Editing a nanobody against YggL

The target is the 50S ribosome-binding protein YggL from Achromobacter: MQLYAAAHKPPSHLLDFIAREVSVRTYRSIAPVNGRLRQLNRRQRKKLHVGEFQELHFEVRGSLVSGIDEDAFLDEFIAWIESCNLYFAGGFNEGEIGGIVLAGVGSPTEEQRQSVVRWFKERPEVAEVEAGNFQDSFYGYD

The starting nanobody, numbered sequentially along its chain: QVQLQESGGGLVQAGGSLRLSCAASGSILSIDIMGWYRQAPGKQREFVAISKGENTLYAGSVKGRFTISRDNAKNTVYLQMNSLEPEDTAVYYCNVNKDKDQYWGQGTQVTVSA

A model of the two together, with the target as the first chain:
Amino acid sequence: MQLYAAAHKPPSHLLDFIAREVSVRTYRSIAPVNGRLRQLNRRQRKKLHVGEFQELHFEVRGSLVSGIDEDAFLDEFIAWIESCNLYFAGGFNEGEIGGIVLAGVGSPTEEQRQSVVRWFKERPEVAEVEAGNFQDSFYGYD
Amino acid sequence: QVQLQESGGGLVQAGGSLRLSCAASGSILSIDIMGWYRQAPGKQREFVAISKGENTLYAGSVKGRFTISRDNAKNTVYLQMNSLEPEDTAVYYCNVNKDKDQYWGQGTQVTVSA
Repeated sequence: MQLYAAAHKPPSHLLDFIAREVSVRTYRSIAPVNGRLRQLNRRQRKKLHVGEFQELHFEVRGSLVSGIDEDAFLDEFIAWIESCNLYFAGGFNEGEIGGIVLAGVGSPTEEQRQSVVRWFKERPEVAEVEAGNFQDSFYGYD
Repeated sequence: QVQLQESGGGLVQAGGSLRLSCAASGSILSIDIMGWYRQAPGKQREFVAISKGENTLYAGSVKGRFTISRDNAKNTVYLQMNSLEPEDTAVYYCNVNKDKDQYWGQGTQVTVSA
């Protein structure tokens, strides 16, 4: 029944967001696809998080050079990403920052995903960055 | 592999200046990040300055006094250290990041006398 596996301790407001999304979900059943979406009205599509109400996220991971104040870096990243109406749930593990990026409303765009990658690439303390593909926040992970 | 050679350390009076150099050799393609760290006796190694592309980052204790620069044609990074204080006494290490690997120099001693 869990939509997210929390890999790291997320901020409390993201915990509330994730918990709320899990509690709204009545099934981990397959989302209605293709030929079935025309049978759902707008209220049903919103409740099921399908069609125009699909919510996506993406993973981002960055490796840092040695000796960096990881908390200060994370604070700067959080401040920046929230200024873009995006949210990050993740943390540090062995010199690597990693987690998921969520939109405050709906899904991140490809332009926003590239903006996150660019932000990491331009930081002097970041040696490498990778961003994952968009994944549905309510139905199965690939 | 990348080999690093630091130079320019030495003994200097407080208020003086030194310029450190670090030349990278070997498999030097794709060196993106070059920087300086230091370790004083009895302390942990700390970051001093980093250069990546046109961007730089300085430790708060050296900002305004130290300047990092690089010559990409020579794969060399410099640290101009001005207004030196006895607290700057340390072994200074060059560090580079190539792709996901880190390389360190052997270090050069900087001693600032009162």

All structures and outcomes here are computed predictions, not laboratory measurements.

What happens with L29S in the binder's CDR1 and D101G in its CDR3, where neither old residue steadily touches the target? The modelled interaction is essentially unchanged, so the starting design remains the template, the best design so far. Ser29 and Gly101 make no lasting contact either, which probably explains the tolerance.

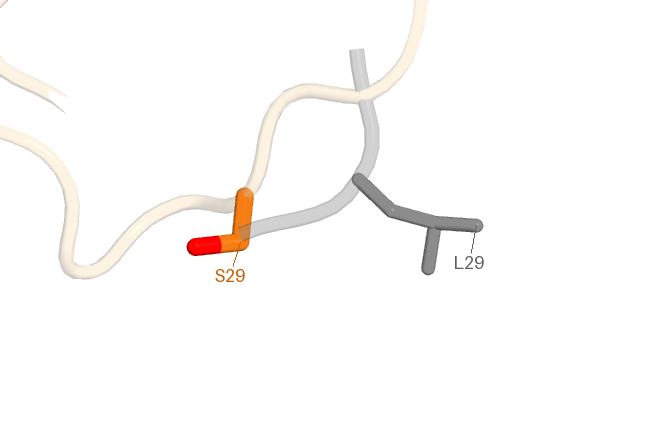
L29S, with no target residue near enough to draw; close-ups show old side chains in gray, new ones in orange and target residues in blue. In every panel, a dashed line is a polar contact in that particular model; only those that persist from model to model count as bonds in the text.

What does I33V do in CDR1, where Ile33 rests against the target's Val65 and Ala127? The predicted effect is positive, and this becomes the template. Val33 keeps the Val65 contact but loses Ala127. The contacts alone do not explain the gain; a shorter nonpolar side chain may simply fit more easily.

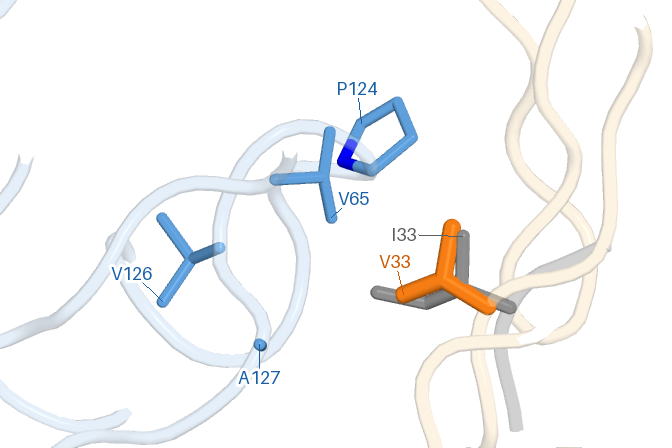
I33V beside target Val65, Pro124, Val126 and Ala127.

How do I50E and L57Y fare in CDR2, where both old residues touch the target's Pro124 and Leu57 also meets its Glu125? The modelled interaction gets much weaker, and both edits are dropped. No reliable binding arrangement emerges. Glu50 could bring an unwelcome charge to a nonpolar contact, or Tyr57 could be too bulky.

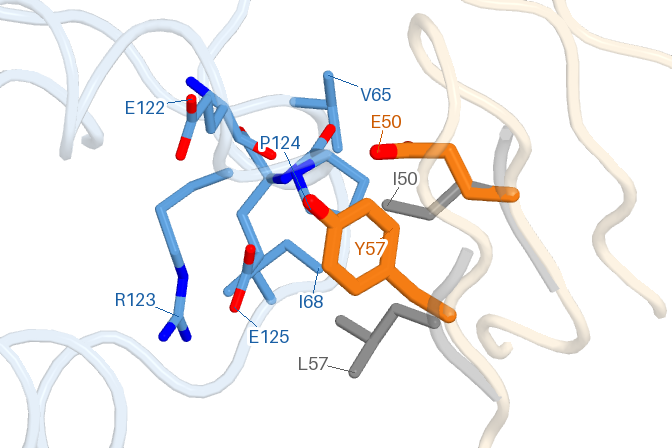
I50E and L57Y overlaid on the earlier pose, near target Val65, Pro124 and Glu125.

What about L57F with N55H, given that CDR2's Asn55 hydrogen-bonds to the backbone of target Glu122 and, like Leu57, lies against Pro124? The predicted effect is strongly negative, and the template stands. The variant cannot be placed with confidence. Either new ring might crowd this target loop, and histidine may miss the backbone bond.

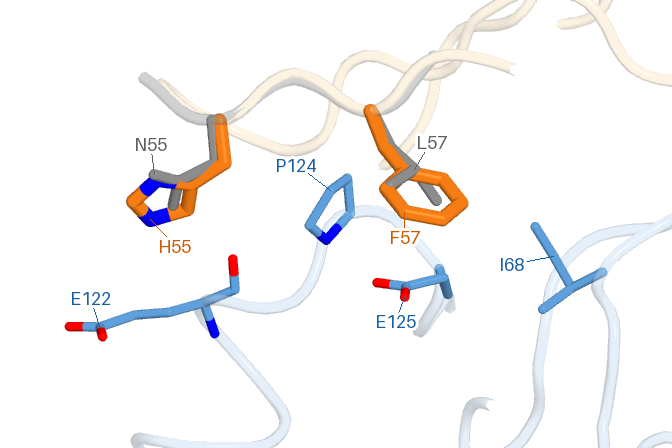
N55H and L57F overlaid on the earlier pose, near target Glu122, Pro124 and Glu125.

In CDR3, Asp99 sits near the target's Glu128, which is also negatively charged; what follows from D99N? The predicted effect is neutral, so the edit is not kept. Asn99 only grazes Ala127 and Glu128, while the binder's Lys100 gains a salt bridge to target Glu96. The like charges apparently cost little.

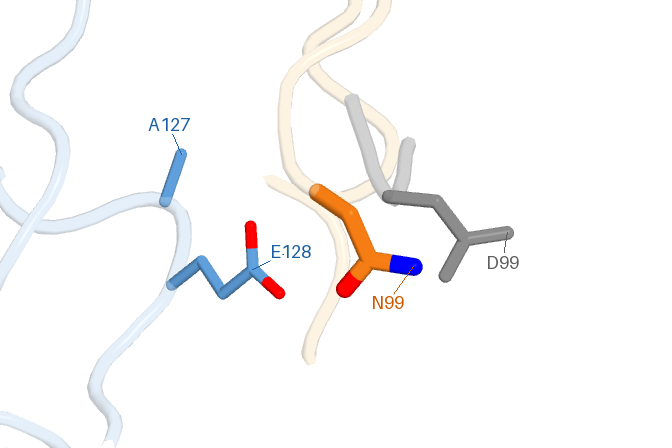
D99N beside target Ala127 and Glu128.

What do K100F and Q102E do in CDR3, where Lys100 leans on target Glu128 and Gln102 hydrogen-bonds to target Ser66? The modelled interaction stays about level, and the template is unchanged. Phe100 still leans on Glu128, and Glu102 still bonds to Ser66. Preserving these contacts seems to matter more than the charges involved.

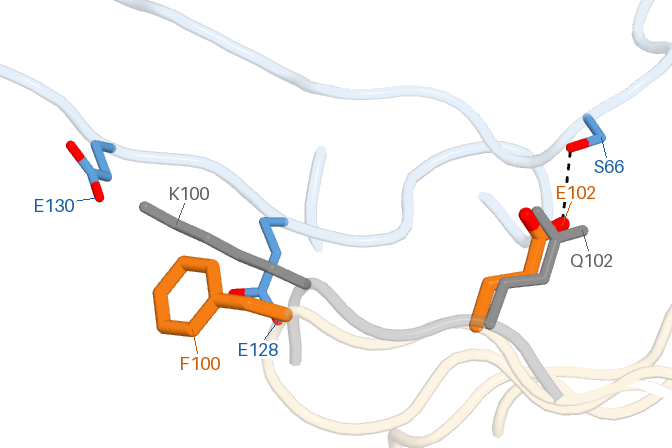
K100F and Q102E with target Ser66, Glu128 and Glu130.

What if L57F, at the contact with target Pro124 and Glu125, is paired with D99N, near target Glu128? The predicted effect is sharply negative, and the pair is discarded. The complex has no dependable geometry. Since D99N alone was neutral, Phe57 is the likely cause, perhaps because its large nonpolar ring fits poorly beside Glu125.

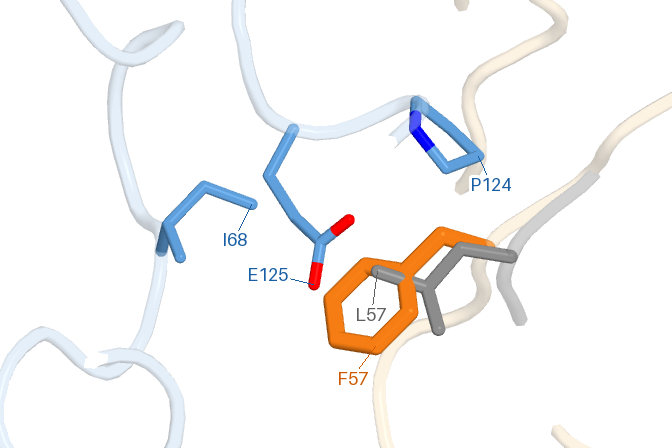
L57F near target Ile68, Pro124 and Glu125.

CDR2's Lys52 hydrogen-bonds to the backbone of target Lys121 and Val126, and both it and Leu57 touch Pro124; how do K52Y and L57I fare? The modelled interaction becomes far weaker, so neither is retained. How this variant would sit is uncertain. Tyrosine probably cannot mimic lysine's amino group among the backbone carbonyls, though isoleucine's different branching may contribute.

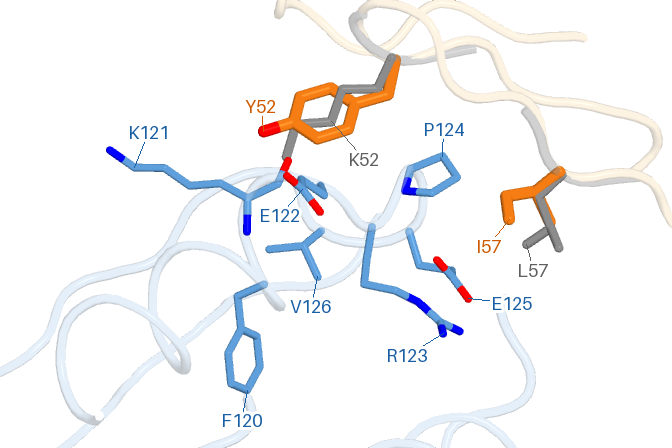
K52Y and L57I overlaid on the earlier pose, beside the target stretch from Phe120 to Val126.

What comes of V33I with CDR3's N97R, where both old residues contact the target's Val65? The predicted effect is heavily negative, and the template holds. No trustworthy pose is found. Restoring Ile33 undoes an earlier gain, but the starting design accommodated it, so the long, charged Arg97 is the stronger suspect.

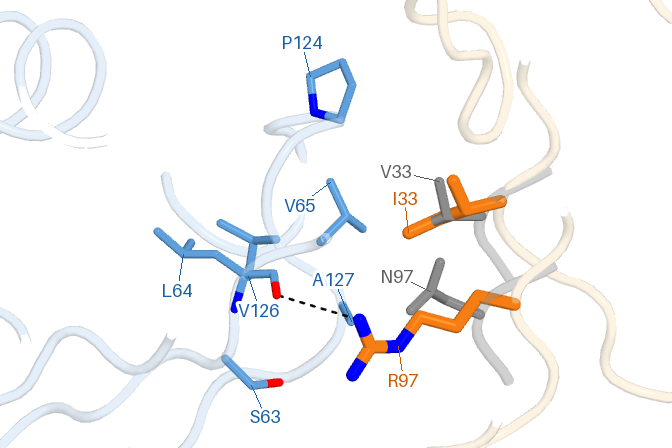
V33I and N97R near target Val65, Pro124 and Ala127.

What does N55Q alone do, where Asn55 bonds to the backbone of target Glu122 and touches Pro124? The modelled interaction gets weaker, and Asn55 stays. The binder's placement becomes uncertain. Glutamine offers the same amide on a longer arm, suggesting that this position depends on exact reach.

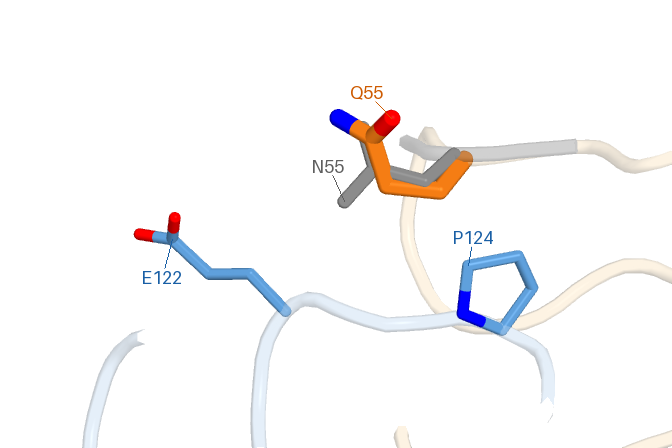
N55Q beside target Glu122 and Pro124.

How do T56F and D99Y turn out, with CDR2's Thr56 just brushing target Pro124 and Asp99 near target Glu128? The predicted effect is strongly negative, and both are set aside. No convincing arrangement results. The old contacts explain little, though either large ring might disturb its loop's shape.

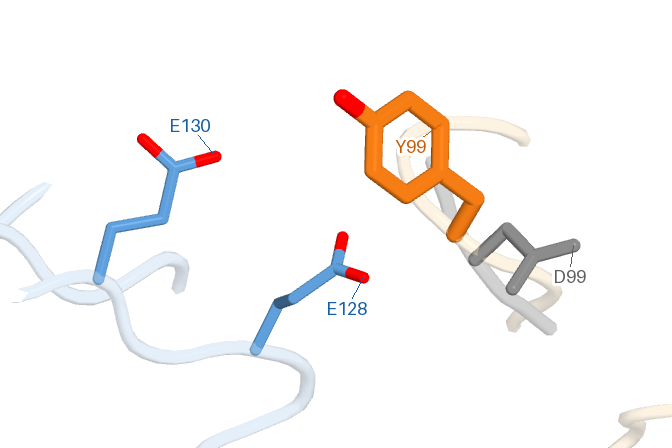
D99Y near target Glu128 and Glu130.

What is the effect of N97L, where Asn97 lies against the target's Val65? The modelled interaction gets much weaker, so Asn97 remains. The variant finds no well-defined position. Although leucine might seem a natural partner for valine, asparagine's compact, polar amide may be needed to fit here or to support CDR3.

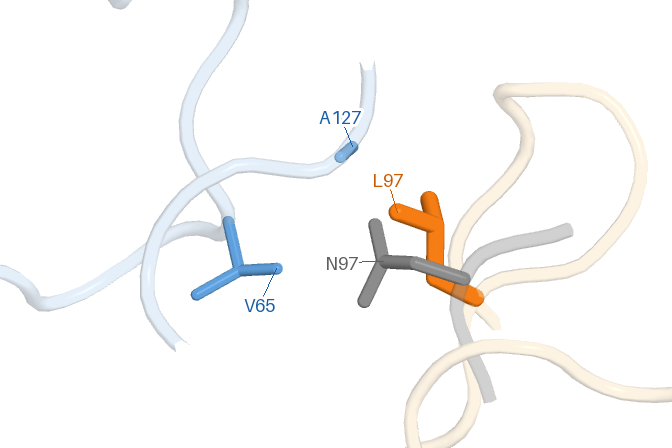
N97L beside target Val65 and Ala127.

What happens with L57H and Q102E, where Leu57 touches target Pro124 and Glu125 and Gln102 bonds to target Ser66? The predicted effect is positive, and both edits enter the template. His57 rests against Glu125, and Glu102 keeps the Ser66 bond. The binder's Phe47 gains contact with target Gly67 and Ile68, and its Ile50 with Glu125. Histidine, polar and smaller than phenylalanine or tyrosine, may suit this acidic neighbor. Q102E was earlier part of a neutral pair, which points toward His57 without isolating it.

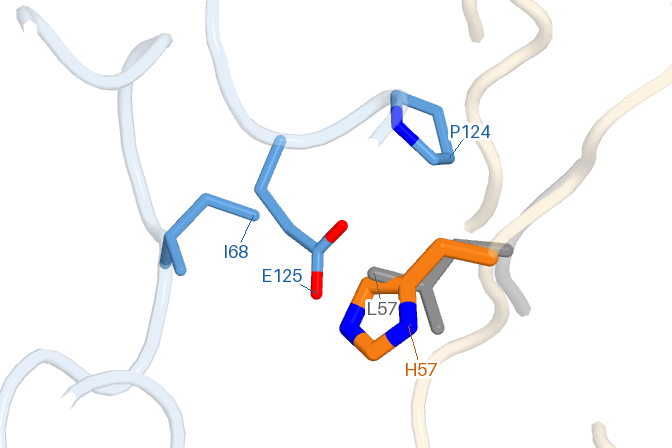
L57H near target Ile68, Pro124 and Glu125.

How do V33S and CDR2's S51M fare, given that Val33 contacts target Val65 and Ser51 only skims target Pro124? The modelled interaction weakens, and neither edit is kept. Ser33 loses steady contact, while Met51 remains peripheral. The binder's Tyr37 and His57 gain hydrogen bonds to Ser66 and Glu125, respectively, but Ile50 leaves Glu125, Asn97 leaves Val65 and Glu102 loses its Ser66 bond. Less nonpolar cover over Val65 is a plausible cause, though Met51 may share responsibility.

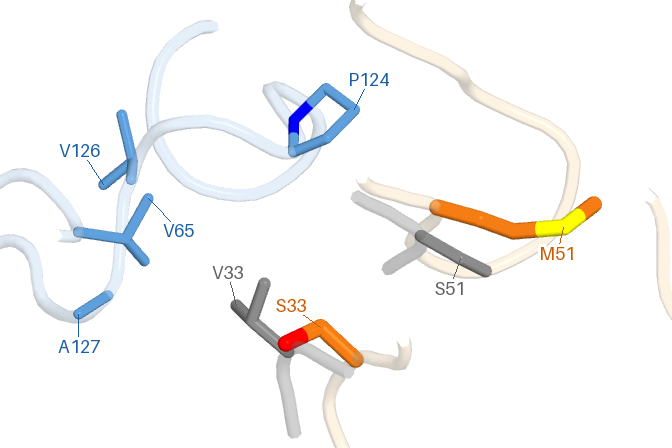
V33S and S51M near target Val65, Pro124, Val126 and Ala127.

What about K100Y with D101G, where Lys100 leans on target Glu128 and Asp101 has no lasting contact? The predicted effect is positive, making this the template. Tyr100 lies against Glu128, bonds to it through the backbone and hydrogen-bonds to target Glu130. The binder's Asp99 gains a backbone bond to Glu128, and its Asn97 reaches Ala127. Tyrosine's hydroxyl may supply what phenylalanine lacked, while Gly101, still out of contact, may help the loop bend; their contributions are not separated.

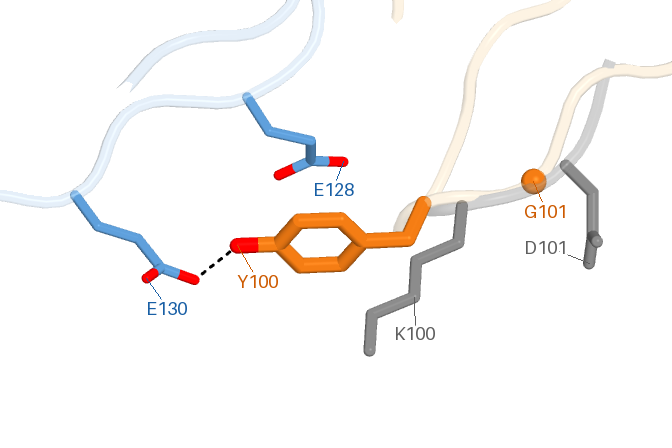
K100Y and D101G with target Glu128 and Glu130.

What do N97D and Y100F do, where Asn97 touches target Val65 and Ala127 and Tyr100 engages target Glu128 and Glu130? The modelled interaction gets far weaker, and the template stands. No credible pose emerges. Phe100 lacks the hydroxyl to bond with Glu130, but it was tolerated earlier, so placing Asp97's charge against nonpolar residues may be the larger problem.

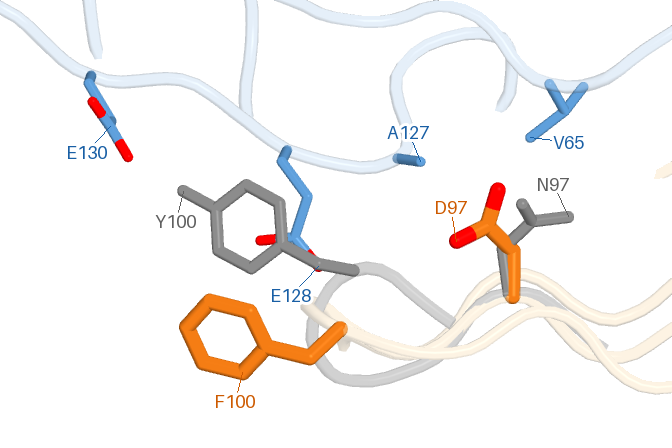
N97D and Y100F overlaid on the earlier pose, near target Val65, Ala127, Glu128 and Glu130.

The best design carries I33V, L57H, K100Y, D101G and Q102E. Its modelled interaction is much stronger than the starting design's, and its interface is predicted with moderate confidence.

Its sequence is: QVQLQESGGGLVQAGGSLRLSCAASGSILSIDVMGWYRQAPGKQREFVAISKGENTHYAGSVKGRFTISRDNAKNTVYLQMNSLEPEDTAVYYCNVNKDYGEYWGQGTQVTVSA

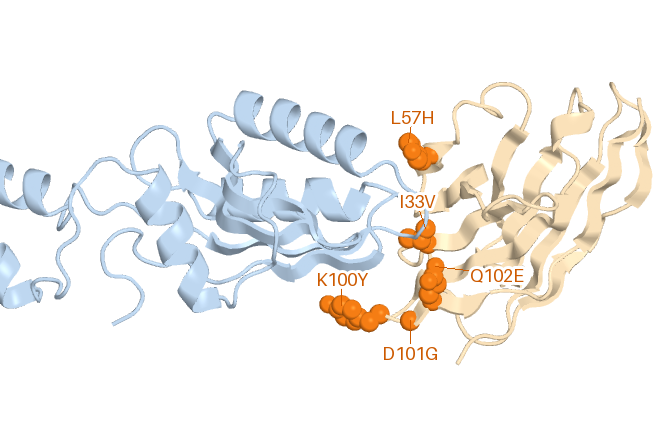
The final complex, with the target in pale blue, the binder in pale orange and side chains that differ from the start as orange spheres.

The predictions favor a binder that engages the target's Val65 to Ile68 loop and its Lys121 to Glu130 stretch. At the first, they favor a small nonpolar Val33 and a compact, neutral Asn97 against Val65. Framework Tyr37 and either glutamate or glutamine at binder position 102 hydrogen-bond to Ser66, while framework Phe47 covers Gly67 and Ile68.

Along the second, the favored binder keeps nonpolar Ile50 against Pro124, Lys52 and the short amide of Asn55 bonding to the target backbone, and His57 beside Glu125. In CDR3, it uses backbone bonds to Glu128 and a tyrosine at position 100 that reaches Glu130.

The predictions argue most directly against lengthening the binder's Asn55 or putting leucine at 97. Edits tested only in pairs also caution against charge at 50 or 97, serine at 33, replacing Lys52, and phenylalanine or tyrosine at 57.